Student: What is the target?

Tutor: It is a DUF3244 domain-containing protein from Bacteroidaceae, possibly just one domain of it. The binder is a nanobody.

Student: Here are the sequences, each numbered consecutively from its first residue.

Target: MKPFLLGCLFALVCINAFGEEVNIELQKKEKEAGTRSLSFAPTATHDGNALYIYYEDYLLTNLQVTVKDLSGNTVYSNVIIVSYNQPYAFALNNVESGEYMLELSYENKSLYGYFYIIKH

Starting nanobody: EVQLQASGGGLVQAGGSLRLSCAASGRTDNIVAMAWFRQAPGKEREFVTAINLIVGSTSYTDSVKGRFTISRDNAKNTVYLEMNSLKPEDTAVYYCATVAEYDDSSGGDSYSKIYWGQGTQVTVSS

This is the structural model for those sequences.
């Protein structure tokens, strides 16, 4: 008997809108010919003020992080190190409400995703 | 291809200092980062600190910031971990690691591989 839990799980996910953190869906650029399939990819979230970069393996170094507005202006740029138990967090200060693009580059691979900032 | 030798562990009283060393040998021209991890009994291996050898940036886990310093001796392919103001909760086996980067000649892609040294025991008594 599959009970109430499935409905509650949907409700919990909706209520649990992860108050502070929302996933940024990252996509690969199609130029990854010859890519090894065994590497983990970094993931990202935001909470409206800060972005959080996660990595599920021991160490990812030389990770280039760029955030651009839709006009192409860079609003954040850094080269970071991330580990499974040491995610990287940074704030987007002095930005207006709007849509932004996150780009992550490492090992000649690139991921990108869009997210929306709402300032109150 | 890369071999790592960690040393410098030992027993020290709380508040004391230790310096760990990790020497890399074999192929070292493609090493892009070096790191220290630690593992206490019954716990998972956890990140302590790393240095990006290309840009020089460093990262530290929060519990060691201000107490531990990672550095490199360029002439010897050796990294050090200076540990000051040691606490009993720093007791663990400390592992050094390197990340080596390899190019895929067919497509201009790259991949990386992490290499682990043998652990060195650090014990901090109260």
């Amino acid at each position: 008997m599959k009970p109430f839990l499935l409905g509650c799980l949907f409700a919990l996910v909706c209520i649990n809108a992860f108050g502070e953190e929302v996933n940024i869906e990252l996509q690969k650029k199609e130029k990854e010919a010859g890519t090894r399939s065994l590497s983990f990819a970094p993931t990202a979230t935001h909470d409206g003020n800060a972005l959080y970069i996660y990595y599920e393996d021991y160490l990812l170094t030389n990770l280039q992080v760029t955030v651009k507005d839709l006009s192409g202006n860079t609003v954040y740029s850094n080269v970071i190190i991330v580990s499974y138990n040491q995610p990287y967090a940074f704030a987007l200060n002095n930005v207006e409400s709007g849509e932004y693009m996150l780009e992550l580059s490492y090992e000649n691979k690139s991921l990108y995703g869009y997210f929306y900032i709402i300032k109150h | 291809e890369v071999q790592l030798q960690a040393s410098g562990g030992g027993l020290v009283q709380a508040g004391g200092s230790l310096r760990l060393s990790c020497a890399a040998s074999g192929r070292t021209d493609n090493i892009v980062a070096m790191a220290w991890f630690r593992q206490a009994p019954g716990k998972e291996r956890e990140f302590v600190t790393a240095i990006n050898l290309i840009v020089g940036s460093t990262s530290y886990t929060d519990s060691v910031k201000g107490r531990f310093t990672i550095s490199r001796d360029n002439a010897k392919n050796t990294v050090y971990l200076e540990m000051n103001s040691l606490k009993p909760e720093d007791t663990a086996v400390y592992y050094c690691a390197t990340v080596a980067e390899y190019d895929d000649s067919s497509g201009g892609d790259s991949y990386s591989k992490i290499y682990w040294g043998q652990g060195t025991q650090v014990t901090v008594s109260s």

Where do they meet?

Tutor: Mostly on target loops. The nanobody's framework covers target Y58, L59 and the stretch from S83 to Q86, CDR2 rests on I81, and CDR3 reaches E107 and N108. All structures and binding effects here are computed, so however believable, they remain unmeasured.

Student: The first step is S59I, in the binder's CDR2. What happens?

Tutor: It is predicted to bind more weakly, so the starting design stays. S59 packs against target I81, but with isoleucine no reliable pose emerges. The branched side chain may crowd that contact.

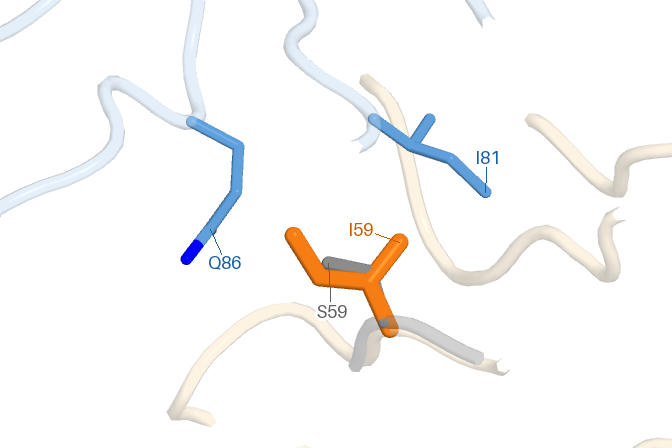
S59I beside target I81 and Q86, with the old side chain gray, the new one orange and target residues blue. Throughout, dashed lines are the polar contacts of just the one model drawn; the text counts only contacts that most of the models share.

Student: And S112Y, in CDR3?

Tutor: Predicted affinity falls, and the edit is dropped. S112 hydrogen-bonds to target E107, whereas the tyrosine variant has no dependable placement. Tyrosine keeps a hydroxyl, but probably holds it too far out.

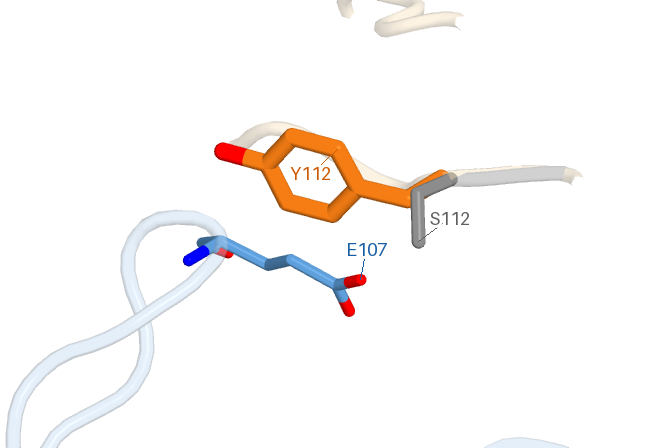
S112Y overlaid on the earlier pose, with target E107.

Student: What about I54R, in CDR2?

Tutor: This is predicted to bind more tightly and becomes the running best. Neither residue touches the target steadily, though binder D62 gains a hydrogen bond to target Q86. Any benefit seems indirect, perhaps from replacing an exposed hydrophobic group.

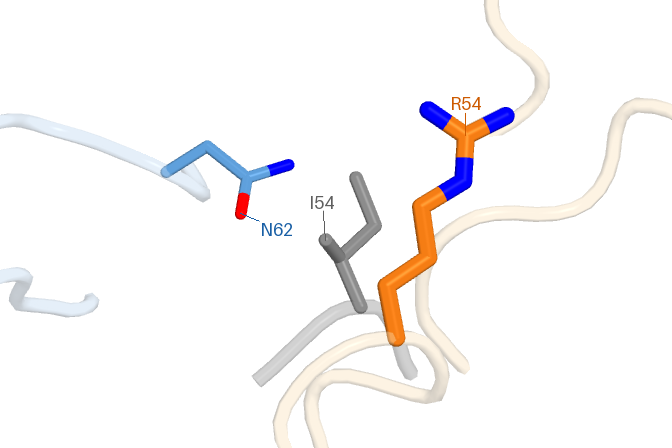
I54R with target N62.

Student: With R54 in place, what does A35S do in CDR1?

Tutor: Predicted affinity falls sharply, so A35 stays. Alanine just brushes target L59, and serine leaves the complex unresolved. A hydroxyl may be unwelcome in this nonpolar spot.

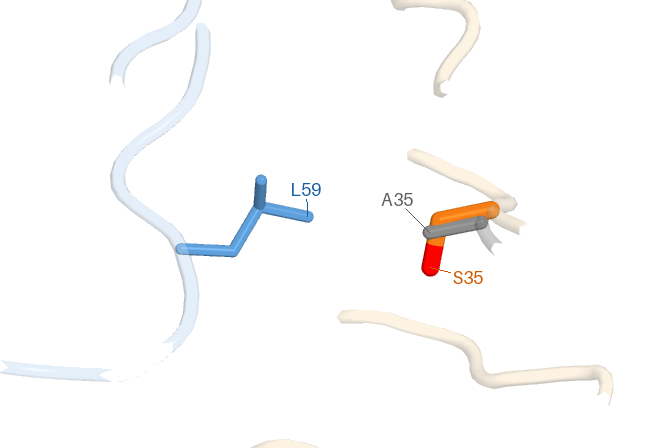
A35S with target L59.

Student: How does S110N fare in CDR3?

Tutor: It is predicted to bind more weakly and is set aside. In the running best, S110 hydrogen-bonds to target N108; asparagine only grazes E107 and N108. Binder D109 gains packing on target T35 and K109, apparently too little compensation.

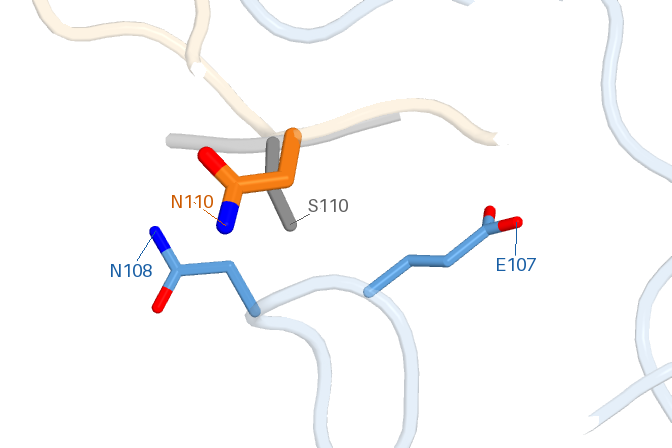
S110N with target E107 and N108.

Student: What about S112G?

Tutor: Predicted affinity falls steeply, and serine stays. Glycine removes the hydroxyl that bonds to target E107, and no convincing pose remains. It may also loosen the loop.

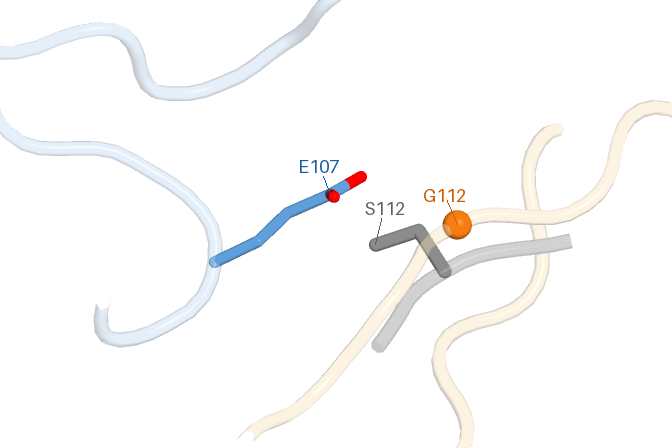
S112G with target E107.

Student: And S112R?

Tutor: That variant is predicted to bind much more weakly, so it goes too. Arginine could in principle pair with target E107, yet the docking becomes uncertain. Together, the three replacements suggest a need for a short hydrogen-bond donor.

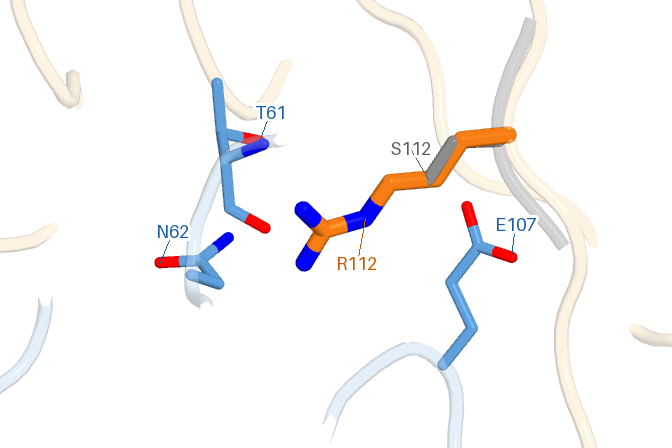
S112R overlaid on the earlier pose, with target T61, N62 and E107.

Student: What does A35K do?

Tutor: It brings a large fall in predicted affinity and is discarded. Alanine's light touch on target L59 gives way to no trustworthy pose. As with serine, polarity seems unsuitable here, and lysine adds bulk.

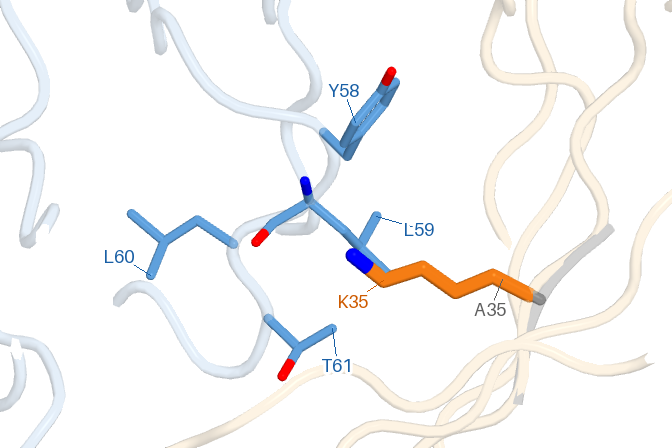
A35K overlaid on the earlier pose, with target Y58, L59, L60 and T61.

Student: And M34D, next door in CDR1?

Tutor: Predicted affinity falls, so methionine remains. Neither residue has a stable target contact, but binder D62 loses both hydrogen bonds to target Q86. This position usually faces a nanobody's core, where a charge could disturb the fold.

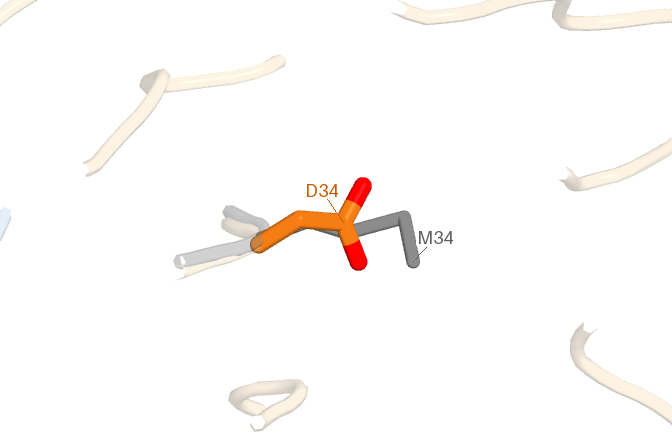
M34D, with no target residue near enough to draw.

Student: How about N52L, in CDR2?

Tutor: It is predicted to bind far more weakly and is not kept. N52 lightly touches target N62 and I81; with leucine, the binding arrangement is unclear. Leucine is similar in size but cannot hydrogen-bond, which may matter beside N62.

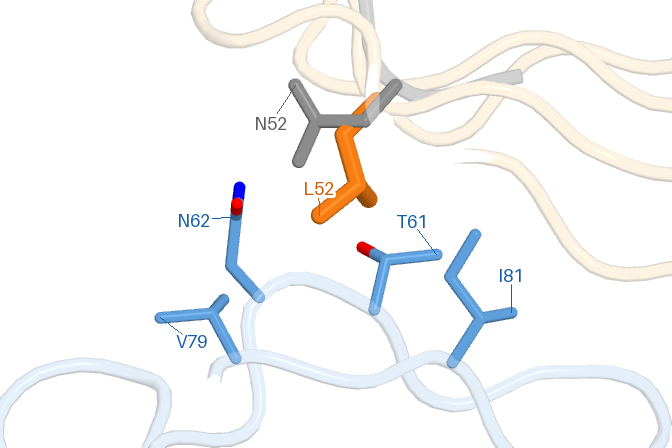
N52L with target T61, N62, V79 and I81.

Student: What comes of S57V, in the same loop?

Tutor: Predicted affinity rises, and V57 joins R54 in the running best. Serine merely skims target I81, while valine packs on both I81 and the strand residue V79. A small hydrophobic side chain plausibly covers this greasy patch better.

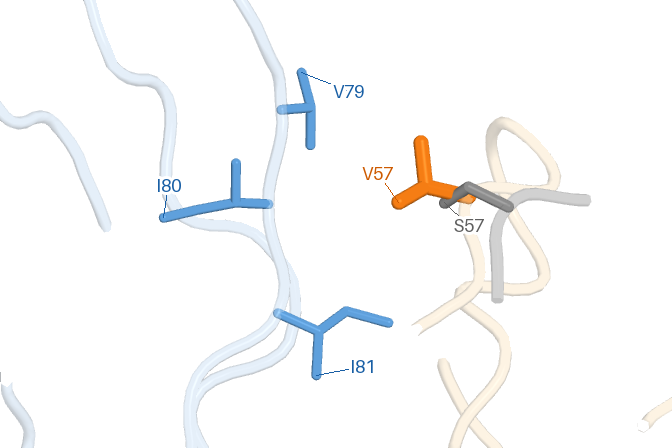
S57V with target V79, I80 and I81.

Student: And V55K, nearby?

Tutor: The variant is predicted to bind more weakly, so V55 stays. Valine grazes target V79; lysine grazes V79 and N62, and binder N52 loses its hydrogen bond to N62. The long side chain may disturb that pairing.

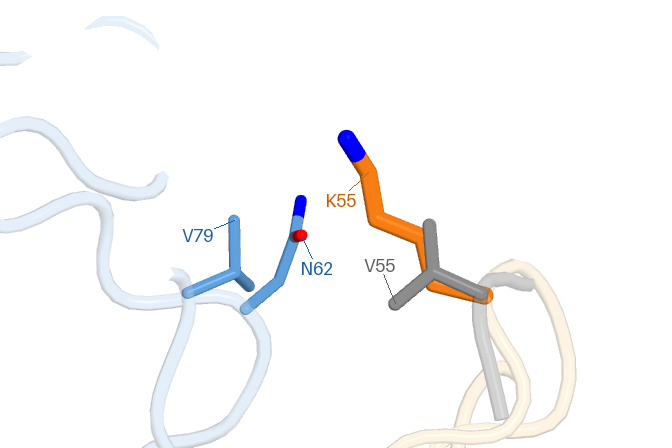
V55K with target N62 and V79.

Student: What does D104W do in CDR3?

Tutor: Predicted affinity falls, and aspartate is retained. D104 forms a salt bridge with target R36, which tryptophan trades for packing on L38. Binder S112 gains a backbone hydrogen bond to target E107, but binder D62 loses both bonds to target Q86. The losses seem to outweigh the gains.

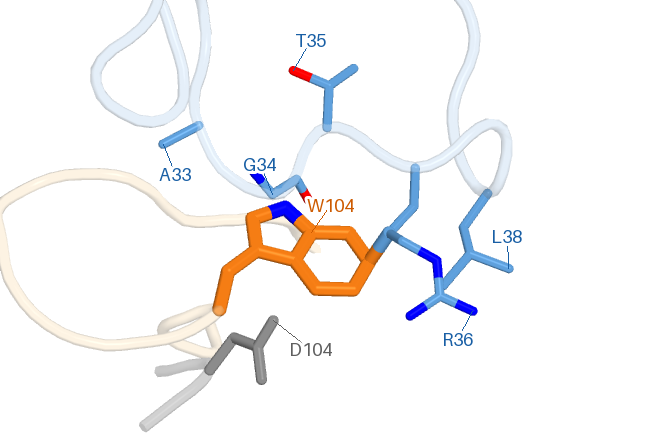
D104W with target A33, G34, T35, R36 and L38.

Student: And A50F, in CDR2?

Tutor: It is predicted to bind much more weakly and is left behind. A50 nestles against target L59 and I81, while phenylalanine yields no settled complex. The neighbors are hydrophobic, but probably leave no room for a ring.

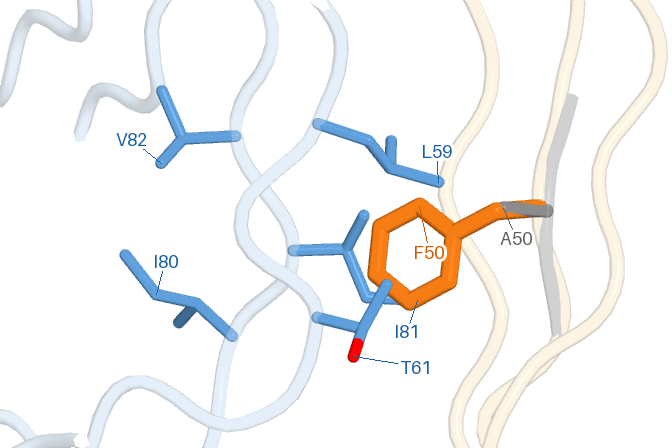
A50F overlaid on the earlier pose, with target L59, T61, I80, I81 and V82.

Student: What about A100V, in CDR3?

Tutor: Predicted affinity rises, so V100 enters the running best. Neither alanine nor valine makes a lasting target contact, so contacts don't explain it. Valine might steady the loop.

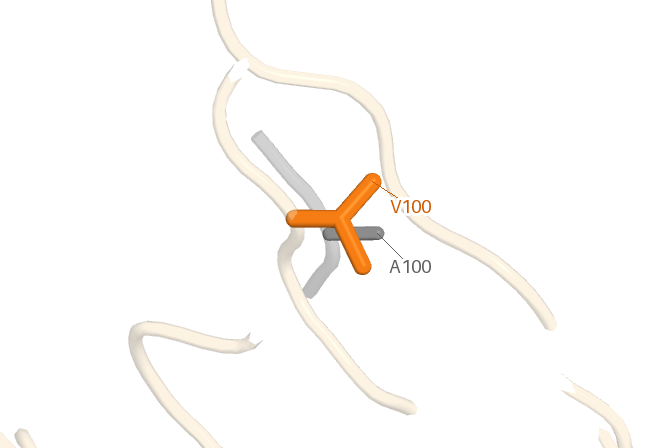
A100V, with no target residue near enough to draw.

Student: How does Y111K turn out, also in CDR3?

Tutor: There is a steep fall in predicted affinity, and tyrosine stays. Y111 lightly touches target R36 and E107. Lysine puts a positive charge close to R36, so repulsion is a likely cause.

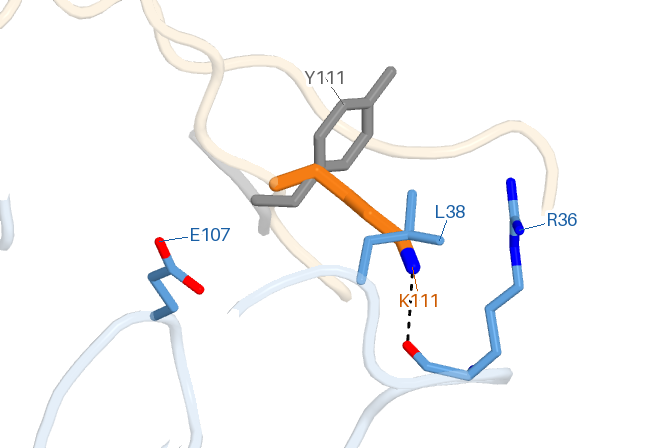
Y111K with target R36, L38 and E107.

Student: And S59T, in CDR2?

Tutor: It is predicted to bind more weakly, leaving the running best unchanged. Threonine packs on target I81 just as serine does, so the contacts show no clear cause. Both threonine and isoleucine branch near the backbone, which may fit poorly here.

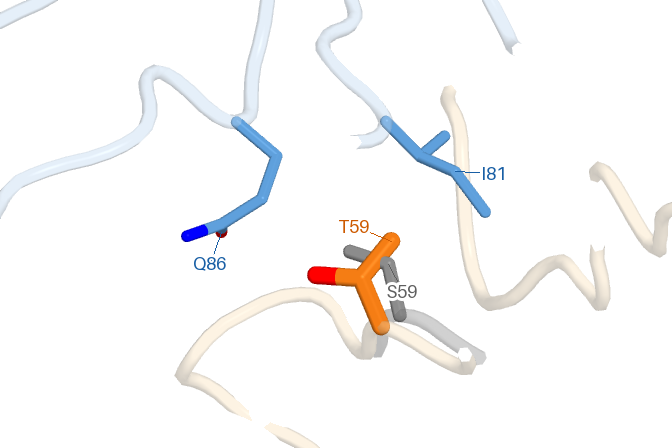
S59T with target I81 and Q86.

Student: Which design comes out best overall?

Tutor: The one carrying I54R, S57V and A100V. It is predicted to bind far more tightly than the start, with a moderately confident interface.

Its sequence is: EVQLQASGGGLVQAGGSLRLSCAASGRTDNIVAMAWFRQAPGKEREFVTAINLRVGVTSYTDSVKGRFTISRDNAKNTVYLEMNSLKPEDTAVYYCATVVEYDDSSGGDSYSKIYWGQGTQVTVSS

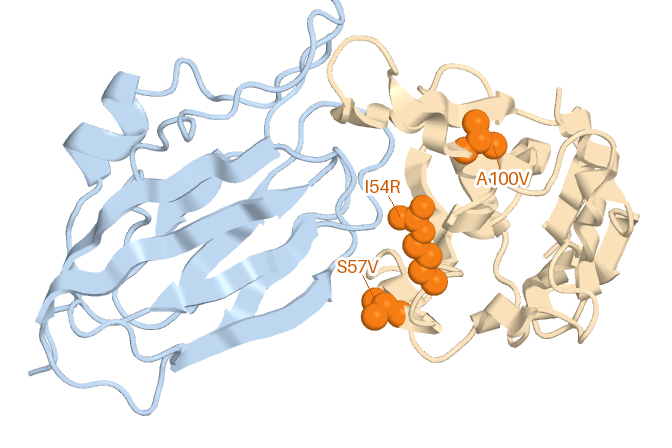
The final complex, with the target pale blue, the binder pale orange and the changed side chains as orange spheres.

Student: So what does this target want from a binder?

Tutor: The predictions favor a framework that carries much of the interface, though no step edits it. Aromatic binder residues F37, F47 and W116 cover target Y58 and L59 between them, while binder T61 and D62 hydrogen-bond to target Q86.

Around target L59 and I81, they favor small binder side chains: alanine at 35 and 50, serine at 59, and hydrophobic valine at 57. Binder N52 supplies hydrogen bonds to target T61 and N62, and S112 a short donor to E107. Serine at 110 and an acid at 104, facing target R36, are also preferred. Binder R54 and V100 appear to help without steady contact.

They disfavor extra bulk at binder 50 and 59, polar groups at 35, charge at 34, lysine at 55, replacing N52 or S112, and positive charge beside target R36.